Researcher: The most distinctive residue of this site is a tryptophan on a strand, next to a largely helical surface. It belongs to an XRE family transcriptional regulator from Kineococcus.

The target sequence is: MDDTGNEGFAARLARELRAARLQAHLSTAALAAATGVSRGAVLKVESGTTQPSAALLGRLCGPLGLTLSSLFARVEGPERQDERVVRAAQAPVWTDPATGYRRRSLSPAGEDLELTEIELPAGSAVTYPAAAYARIHQQVWVLEGVLALTEGATEHLLGAGDCLALGPAADCTFRGHGDGPARYLVVTAPA

The starting design, a minibinder with two helices joined by a loop, is: MSRRARELEADYLQIKLYAEQVRRELRNGGRDEDGNASDPEAAREVLRFLRRFERRYRAAIRRQ

The predicted pose of the binder on its target:
């Protein structure tokens, strides 16, 4: 059955969010609890009658096993362009002005396998809740410096060339450990 | 007046209005009207995709 050909943008977004929730085996109440949004907000977004805020989408993605990139790639569908090369000068970069933490998005938008380059200044730390890892596989490959990565109760000390495949979802803290910044590659794929 | 052209224009308008909503969210420090917050990078990323959709739909409408 193929009744999706003339579906509007809001309806396609709602459909993809609902599909991801069902694939994660989450009720609307469970998703609301995991994200801190109201159950009414989840139901409203899944109705396809409103446009969810970016703040709401940002909160929903982790427990749904999505990134914003993968979500919008699903909404765009198979008509995605053949943009397979990301040039270094054009790669999106974000820097946290308070800490100097820097993130560069390396992969073309919407790829299942997503590569991100991180530079974390010495002594700086960033923490991610277990929910961020709920439906993804992630590996971390250190390019320069030393990264201290606390995964739940386990601490890993990773030097240049070392690679860690993260285990089951747990709270993670990434900390620049050595005398200079830690530079590392994060590879994320859906579970 | 083509049915497909009308559908494309309706989607185009939805995308434009959504982009304006996200721009307001950015101006409000990344918070929506209910006070939910995410980092401002989420709003910038959503805008980037909406602008891409806007360009794609505009091109498709011209081909009608």
């Amino acid at each position: 059955m193929d009744d999706t050909g003339n579906e509007g943008f809001a309806a396609r977004l709602a459909r993809e969010l609902r599909a991801a929730r069902l694939q994660a085996h989450l009720s609307t109440a469970a998703l609301a609890a995991a994200t801190g949004v109201s159950r009414g907000a989840v139901l409203k977004v899944e109705s396809g009658t409103t446009q969810p805020s970016a703040a709401l989408l940002g909160r929903l993605c982790g427990p749904l096993g999505l990134t914003l990139s993968s979500l919008f790639a699903r909404v765009e569908g198979p008509e995605r362009q053949d943009e397979r090369v990301v040039r270094a000068a054009q790669a999106p970069v974000w820097t946290d002005p308070a800490t100097g933490y820097r993130r560069r998005s390396l992969s073309p938008a919407g790829e299942d396998l997503e590569l991100t380059e991180i530079e974390l200044p010495a002594g700086s730390a960033v923490t991610y809740p277990a929910a961020a890892y709920a439906r993804i596989h992630q590996q971390v490959w250190v390019l320069e410096g030393v990264l201290a990565l606390t995964e739940g109760a386990t601490e890993h000390l990773l030097g240049a060339g070392d690679c860690l495949a993260l285990g089951p979802a747990a709270d993670c803290t990434f900390r620049g450990h050595g005398d200079g910044p830690a530079r590392y590659l994060v590879v994320t794929a859906p579970a | 007046m083509s049915r497909r052209a009308r559908e494309l224009e309706a989607d185009y308008l939805q995308i434009k209005l959504y982009a304006e909503q996200v721009r307001r969210e950015l101006r409000n420090g990344g918070r929506d009207e209910d006070g939910n917050a995410s980092d401002p990078e989420a709003a910038r990323e959503v805008l980037r995709f909406l602008r891409r959709f806007e360009r794609r739909y505009r091109a498709a409408i011209r081909r009608q």

Modeller: All structures and outcomes here are computed predictions, unchecked by experiment.

Researcher: Binder Tyr57, on the second helix, hydrogen-bonds to target Arg12. Is Y57L an improvement?

Modeller: No, it's predicted to be on par, so the starting design remains the current lead. Leucine has no lasting contact with the target, which suggests that hydrogen bond is dispensable.

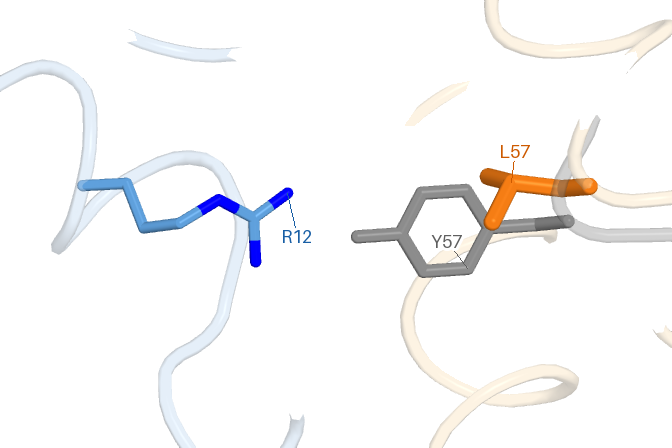
Y57L beside target Arg12, with the old side chain gray, the new one orange and the target blue. Here and below, any dashes link polar atoms that lie close in one sampled model; a bond that most other predictions lack is treated as absent in the text.

Researcher: Binder Glu25, on the first helix, lies against target Ser53 and Ala54 and hydrogen-bonds to the backbone of Ala54 and Ala55. Good or bad for binding: E25M?

Modeller: Very bad, by prediction, with no reliable pose. The carboxylate probably caps the start of a target helix, accepting hydrogen bonds from exposed backbone amides in a way methionine cannot.

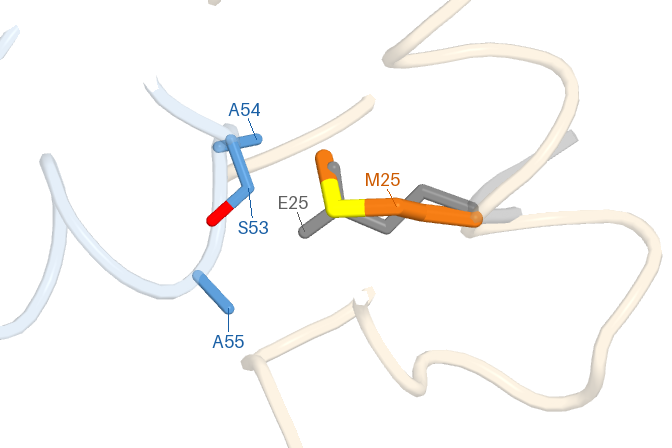
E25M laid onto the earlier pose, with target Ser53, Ala54 and Ala55.

Researcher: Binder Arg23 has no steady partner, while the backbone of loop residue Ala37 hydrogen-bonds to target Arg59. Would R23E/A37P bind any differently?

Modeller: Yes, more strongly in the prediction, and this becomes the current lead. Pro37 keeps that bond, Glu23 has no steady partner either, and binder Asp32 trades target Ser53 for Ala55, Leu56 and a salt bridge with Arg59. Proline may stiffen the loop, but neither edit is tested alone.

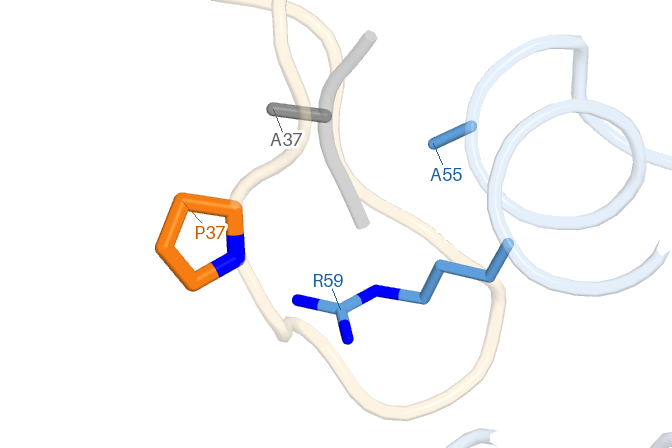
A37P with target Ala55 and Arg59.

Researcher: On the first helix, Glu7 touches target Asn6. Binder Tyr18 rests against target Phe9, Leu13, Gln51 and Pro52, hydrogen-bonding to the Pro52 backbone. Any binding benefit from E7R/Y18L?

Modeller: None. It's a severe predicted liability, leaving no trustworthy pose. Losing tyrosine's ring and hydroxyl is a plausible cause, though the charge reversal could contribute.

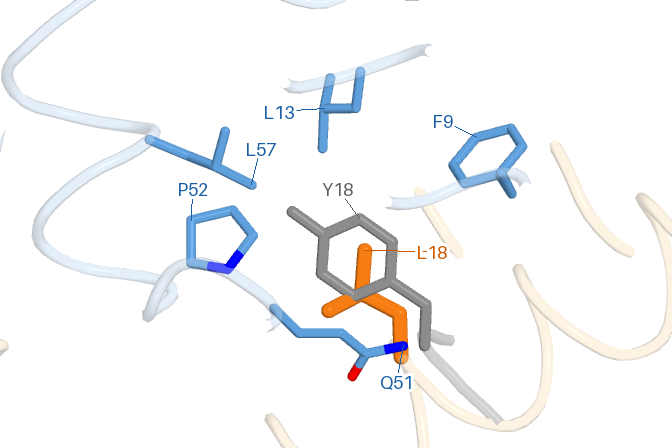
Y18L with target Phe9, Leu13, Gln51 and Pro52.

Researcher: Binder Asn36, in the loop, touches target Arg59 and hydrogen-bonds to the target's Gly36 backbone. Phe49, on the second helix, contacts target Ser69 and Phe72. Does N36L/F49Q hurt binding?

Modeller: No, it's predicted to help, and this candidate becomes the current lead. Leu36 nestles against target Ala55, Leu56 and Arg59, binder Asp32 returns to Ser53, and Gln49 still touches Phe72. Nonpolar packing in the loop may explain the gain, but the edits' shares are unknown.

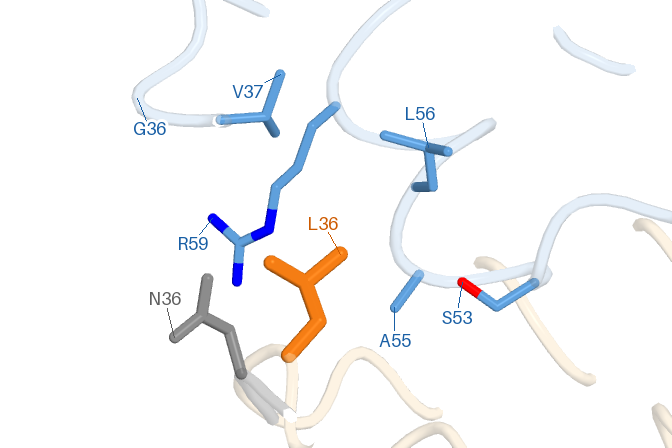
N36L with target Gly36, Ala55, Leu56 and Arg59.

Researcher: Binder Ile15 touches target Phe9, and binder Phe53 meets target Phe9, Phe72 and Val75. What happens to affinity with I15S/F53D?

Modeller: Predicted affinity falls sharply, and no dependable pose emerges. Both edits put small polar groups against a greasy patch, probably costing packing, and burying aspartate's charge would be expensive.

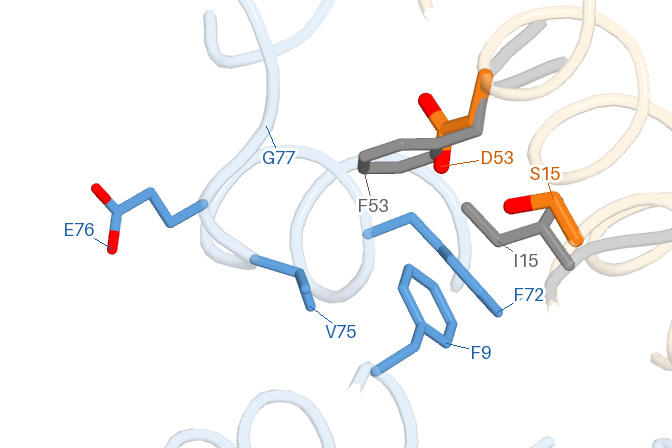
I15S/F53D laid onto the earlier pose, with target Phe9, Phe72 and Val75.

Researcher: Binder Arg48, on the second helix, touches target Pro92. Is R48V an improvement over the current lead?

Modeller: Yes, a predicted improvement, and it's carried forward. Valine contacts target Pro92, Val93, Trp94, Arg103 and Ser105. Binder Gln49 gains a hydrogen bond to target Ser105, and binder Asp34 a salt bridge with target Lys44. A compact, uncharged side chain probably lets the helix settle against the strands without putting positive charge near Arg103.

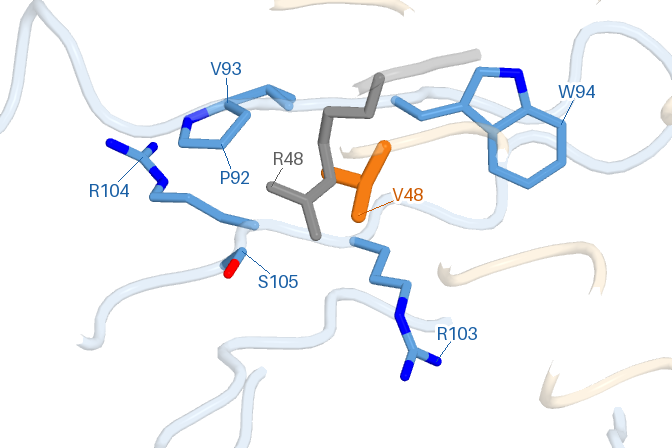
R48V with target Pro92, Val93, Trp94, Arg103 and Ser105.

Researcher: On the first helix, Ala5 has no stable contact and Gln21 hydrogen-bonds to the backbone of target Gln51. Good or bad: A5V/Q21E?

Modeller: Neither, by prediction, so the current lead stays. Val5 finds no partner and Glu21 only grazes Gln51. The lost bond may matter little, or a new salt bridge from binder Arg52 to target Glu83 may offset it.

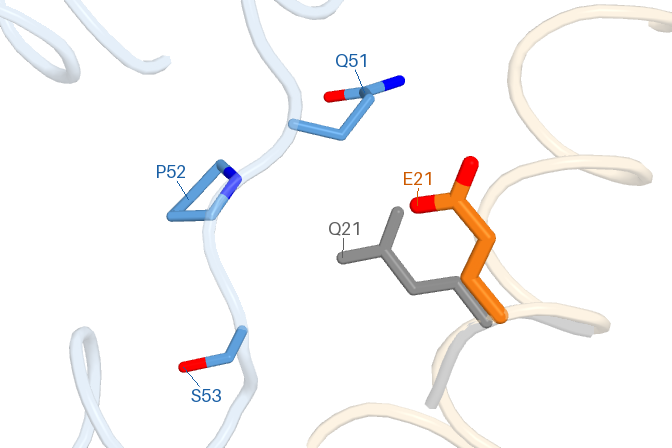
Q21E with target Gln51, Pro52 and Ser53.

Researcher: Binder Glu7 hydrogen-bonds to target Asn6. Binder Glu41 forms a salt bridge with target Arg103 and touches Tyr128. Would E7D/E41D bind any differently?

Modeller: Yes, more weakly in the model. Asp41 keeps both partners and adds a hydrogen bond to Tyr128, but Asp7 sits near the like charge of target Asp3, and binder Val48 loses target Val93 and Ser105. Repulsion or looser strand packing could be responsible.

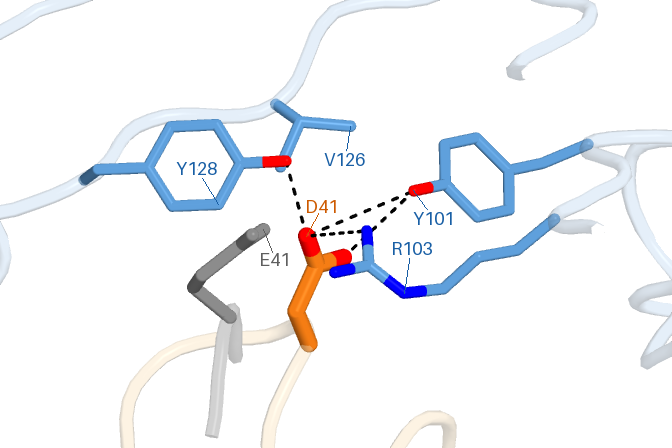
E41D with target Tyr101, Arg103, Val126 and Tyr128.

Researcher: Any benefit from E7K/R51K? Binder Glu7 has that bond to Asn6, and binder Arg51 leans on target Trp94.

Modeller: No predicted benefit, no harm. Lys7 merely brushes Asn6, so that bond looks optional. Lys51 touches target Val93 and Trp94, its long chain presumably serving as arginine's does.

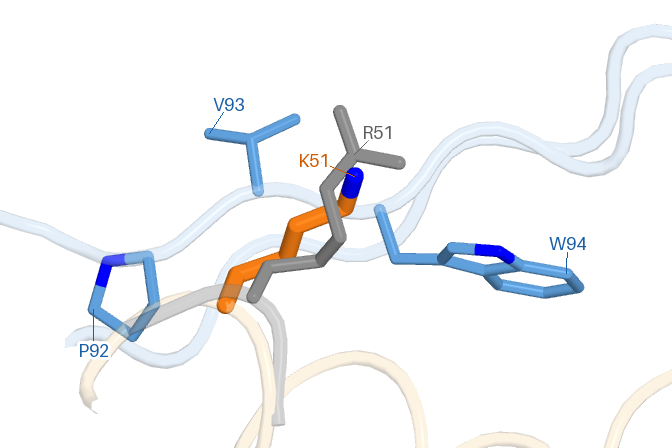
R51K with target Pro92, Val93 and Trp94.

Researcher: Binder Tyr18 contacts target Phe9, Gln51 and Pro52, and binder Ala42 touches target Ala54. Does Y18L/A42D hurt binding?

Modeller: Yes, it's predicted to hurt. Leu18 retains only Gln51, Asp42 meets target Gly58 and Leu68, and the loop loses its salt bridges to target Lys44. Tyrosine's reach is probably missed, though a charge beside nonpolar Leu68 may also cost something.

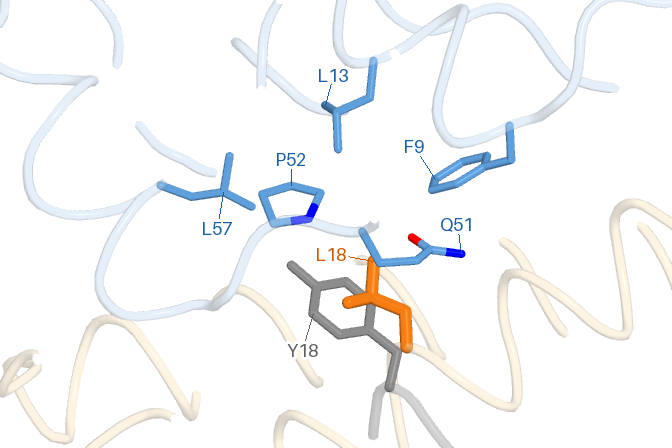
Y18L with target Phe9, Gln51 and Pro52.

Researcher: Binder Leu47 sits against target Trp94. What happens to affinity with L47K?

Modeller: Modelled affinity holds steady. Lysine keeps the contact, probably because its hydrocarbon stretch can stand in for leucine beside the ring.

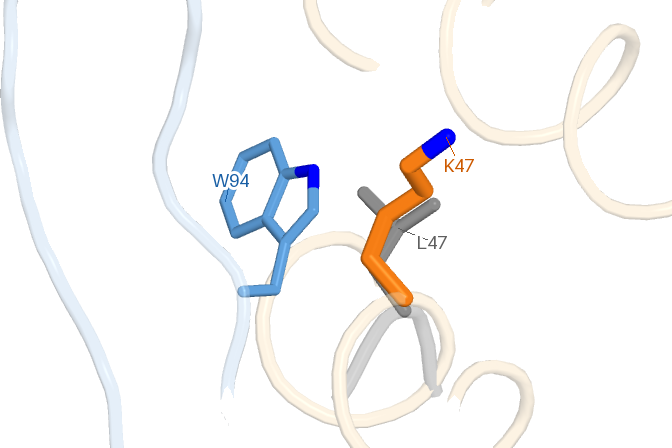
L47K beside target Trp94.

Researcher: Binder Asp39, in the loop, touches target Ala55, and binder Leu50 contacts target Phe9 and Phe72. Is D39F/L50E an improvement?

Modeller: No, it's a predicted step backward. Phe39 spreads over target Ala55, Gly58, Arg59 and Pro129, while Glu50 keeps only Phe72. A charge at the aromatic patch may outweigh the added loop contacts, though the edits aren't separated.

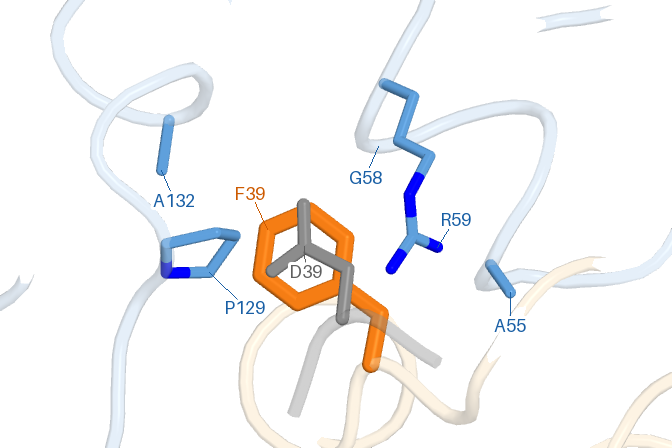
D39F with target Ala55, Gly58, Arg59 and Pro129.

Researcher: Binder Tyr18 hydrogen-bonds to the target's Pro52 backbone, and binder Glu45 touches target Leu68 and pairs with Arg103. Good or bad: Y18T/E45Q?

Modeller: Bad, according to the prediction. Thr18 touches Phe9 and hydrogen-bonds to Gln51 but loses Pro52. Neutral Gln45 keeps Leu68 without the salt bridge. Either loss could matter, although every candidate replacing Tyr18 so far fares worse.

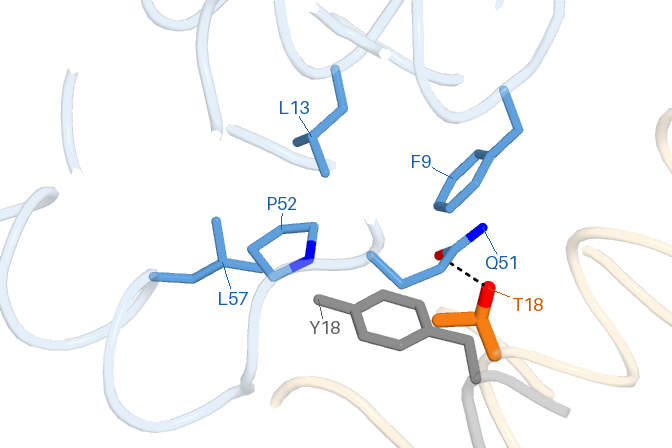
Y18T with target Phe9, Gln51 and Pro52.

Researcher: Binder Gln14 skims target Gln51, while binder Val46 sits among target Ala54, Leu68 and Phe72. Would Q14I/V46S bind any differently?

Modeller: Yes, far more weakly by prediction, without a credible pose. Serine would underfill that nonpolar pocket, making it the likelier cause, but Ile14 can't be excluded.

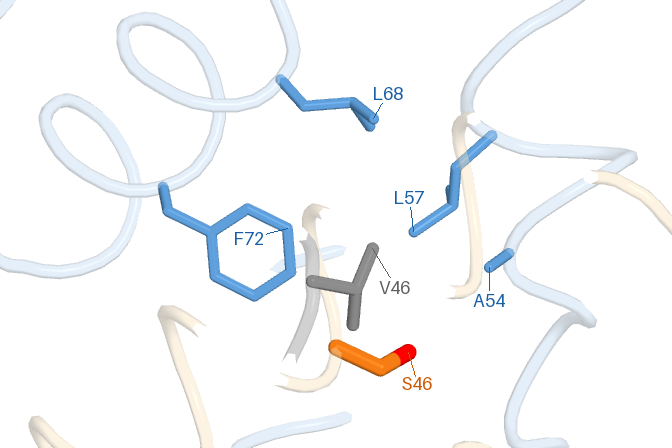
V46S laid onto the earlier pose, with target Ala54, Leu68 and Phe72.

Researcher: Any benefit from Q21H alone, replacing the binder glutamine that bonds to the target's Gln51 backbone?

Modeller: Neither benefit nor harm is predicted. Histidine makes only glancing contact, and binder Arg52 again pairs with target Glu83. As with glutamate, the position seems tolerant.

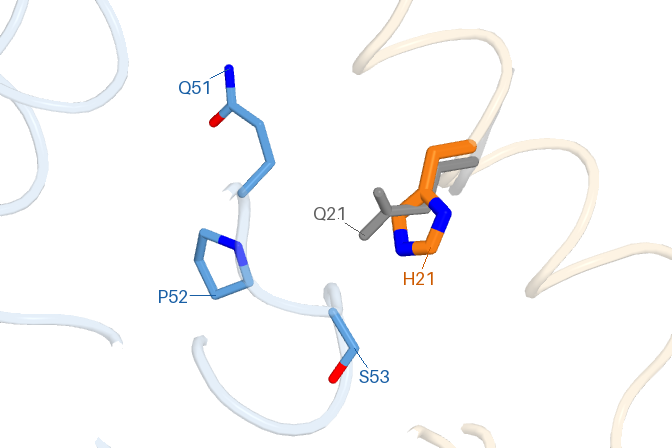
Q21H with target Gln51, Pro52 and Ser53.

Researcher: Binder Arg44 contacts target Trp94, Tyr101, Arg103 and Val126, and binder Val48 fits against the neighbouring strand surface. Does R44K/V48M hurt binding?

Modeller: Yes, the model says it does. Lys44 keeps only Trp94 and Tyr101, Met48 only Pro92 and Trp94, and binder Gln49 loses its bond to Ser105. Lysine lacks arginine's broad, flat tip, and methionine may hold the helix away from the strands.

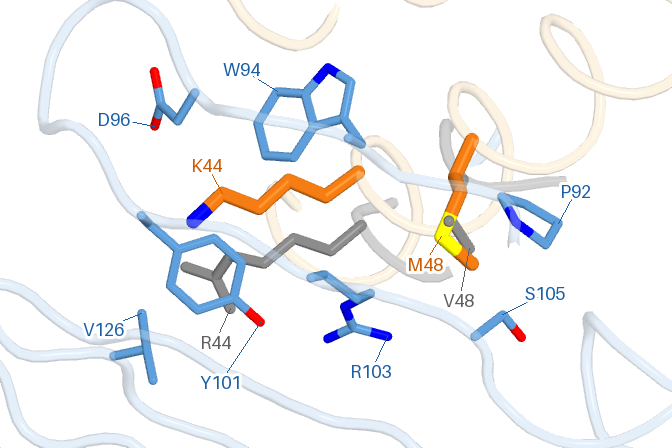
R44K/V48M with target Pro92, Trp94, Tyr101, Arg103, Ser105 and Val126.

Researcher: Binder Glu41 meets target Arg103 and Tyr128, and binder Val48 contacts Pro92, Val93, Trp94, Arg103 and Ser105. What happens to affinity with E41Y/V48F?

Modeller: Predicted affinity falls steeply. The pose shifts, and neither new ring holds a contact with the target. Excess bulk and the lost salt bridge are both plausible causes.

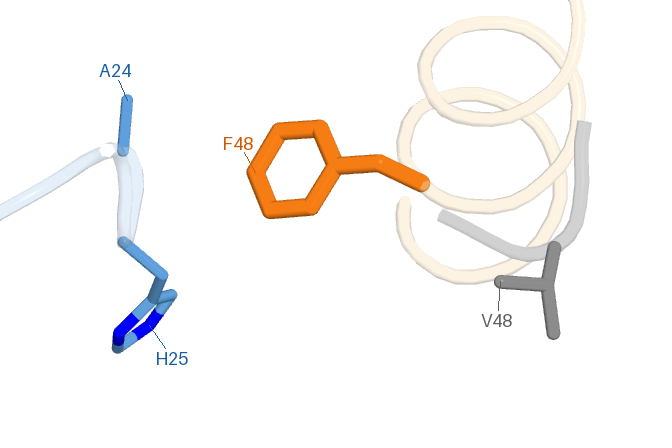
V48F with the old binder laid onto the new pose, showing target Ala24 and His25.

Researcher: Which design comes out best overall?

Modeller: The one carrying R23E/N36L/A37P/R48V/F49Q. It's predicted to bind far better than the start, with a confidently modelled interface.

Its sequence is: MSRRARELEADYLQIKLYAEQVERELRNGGRDEDGLPSDPEAAREVLVQLRRFERRYRAAIRRQ

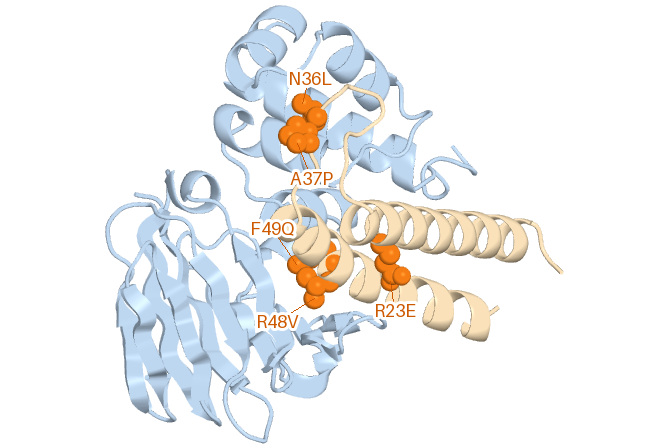
The final complex, with the target pale blue, the binder pale orange and side chains that differ from the start as orange spheres.

Researcher: So what does this target want from a binder?

Modeller: The predictions favor glutamate at binder position 25, facing the target's Ala54 and Ala55 backbone, and a compact valine at 48, against the strands around Trp94. Single edits support both.

Combined edits give less certain support to the rest. They favor nonpolar binder residues Ile15, Val46, Leu50 and Phe53 over the target's Phe9, Leu68 and Phe72 patch, with Tyr18 reaching Pro52. They also favor binder Glu41 and Glu45 around target Arg103, Arg44 beside Trp94, and Leu36 and Pro37 in the loop. Binder positions 21, 47, 51 and 57 tolerate the replacements tried.

The predictions argue against polar or charged groups on the aromatic patch, long or bulky side chains at 48, and giving up the carboxylate at 25.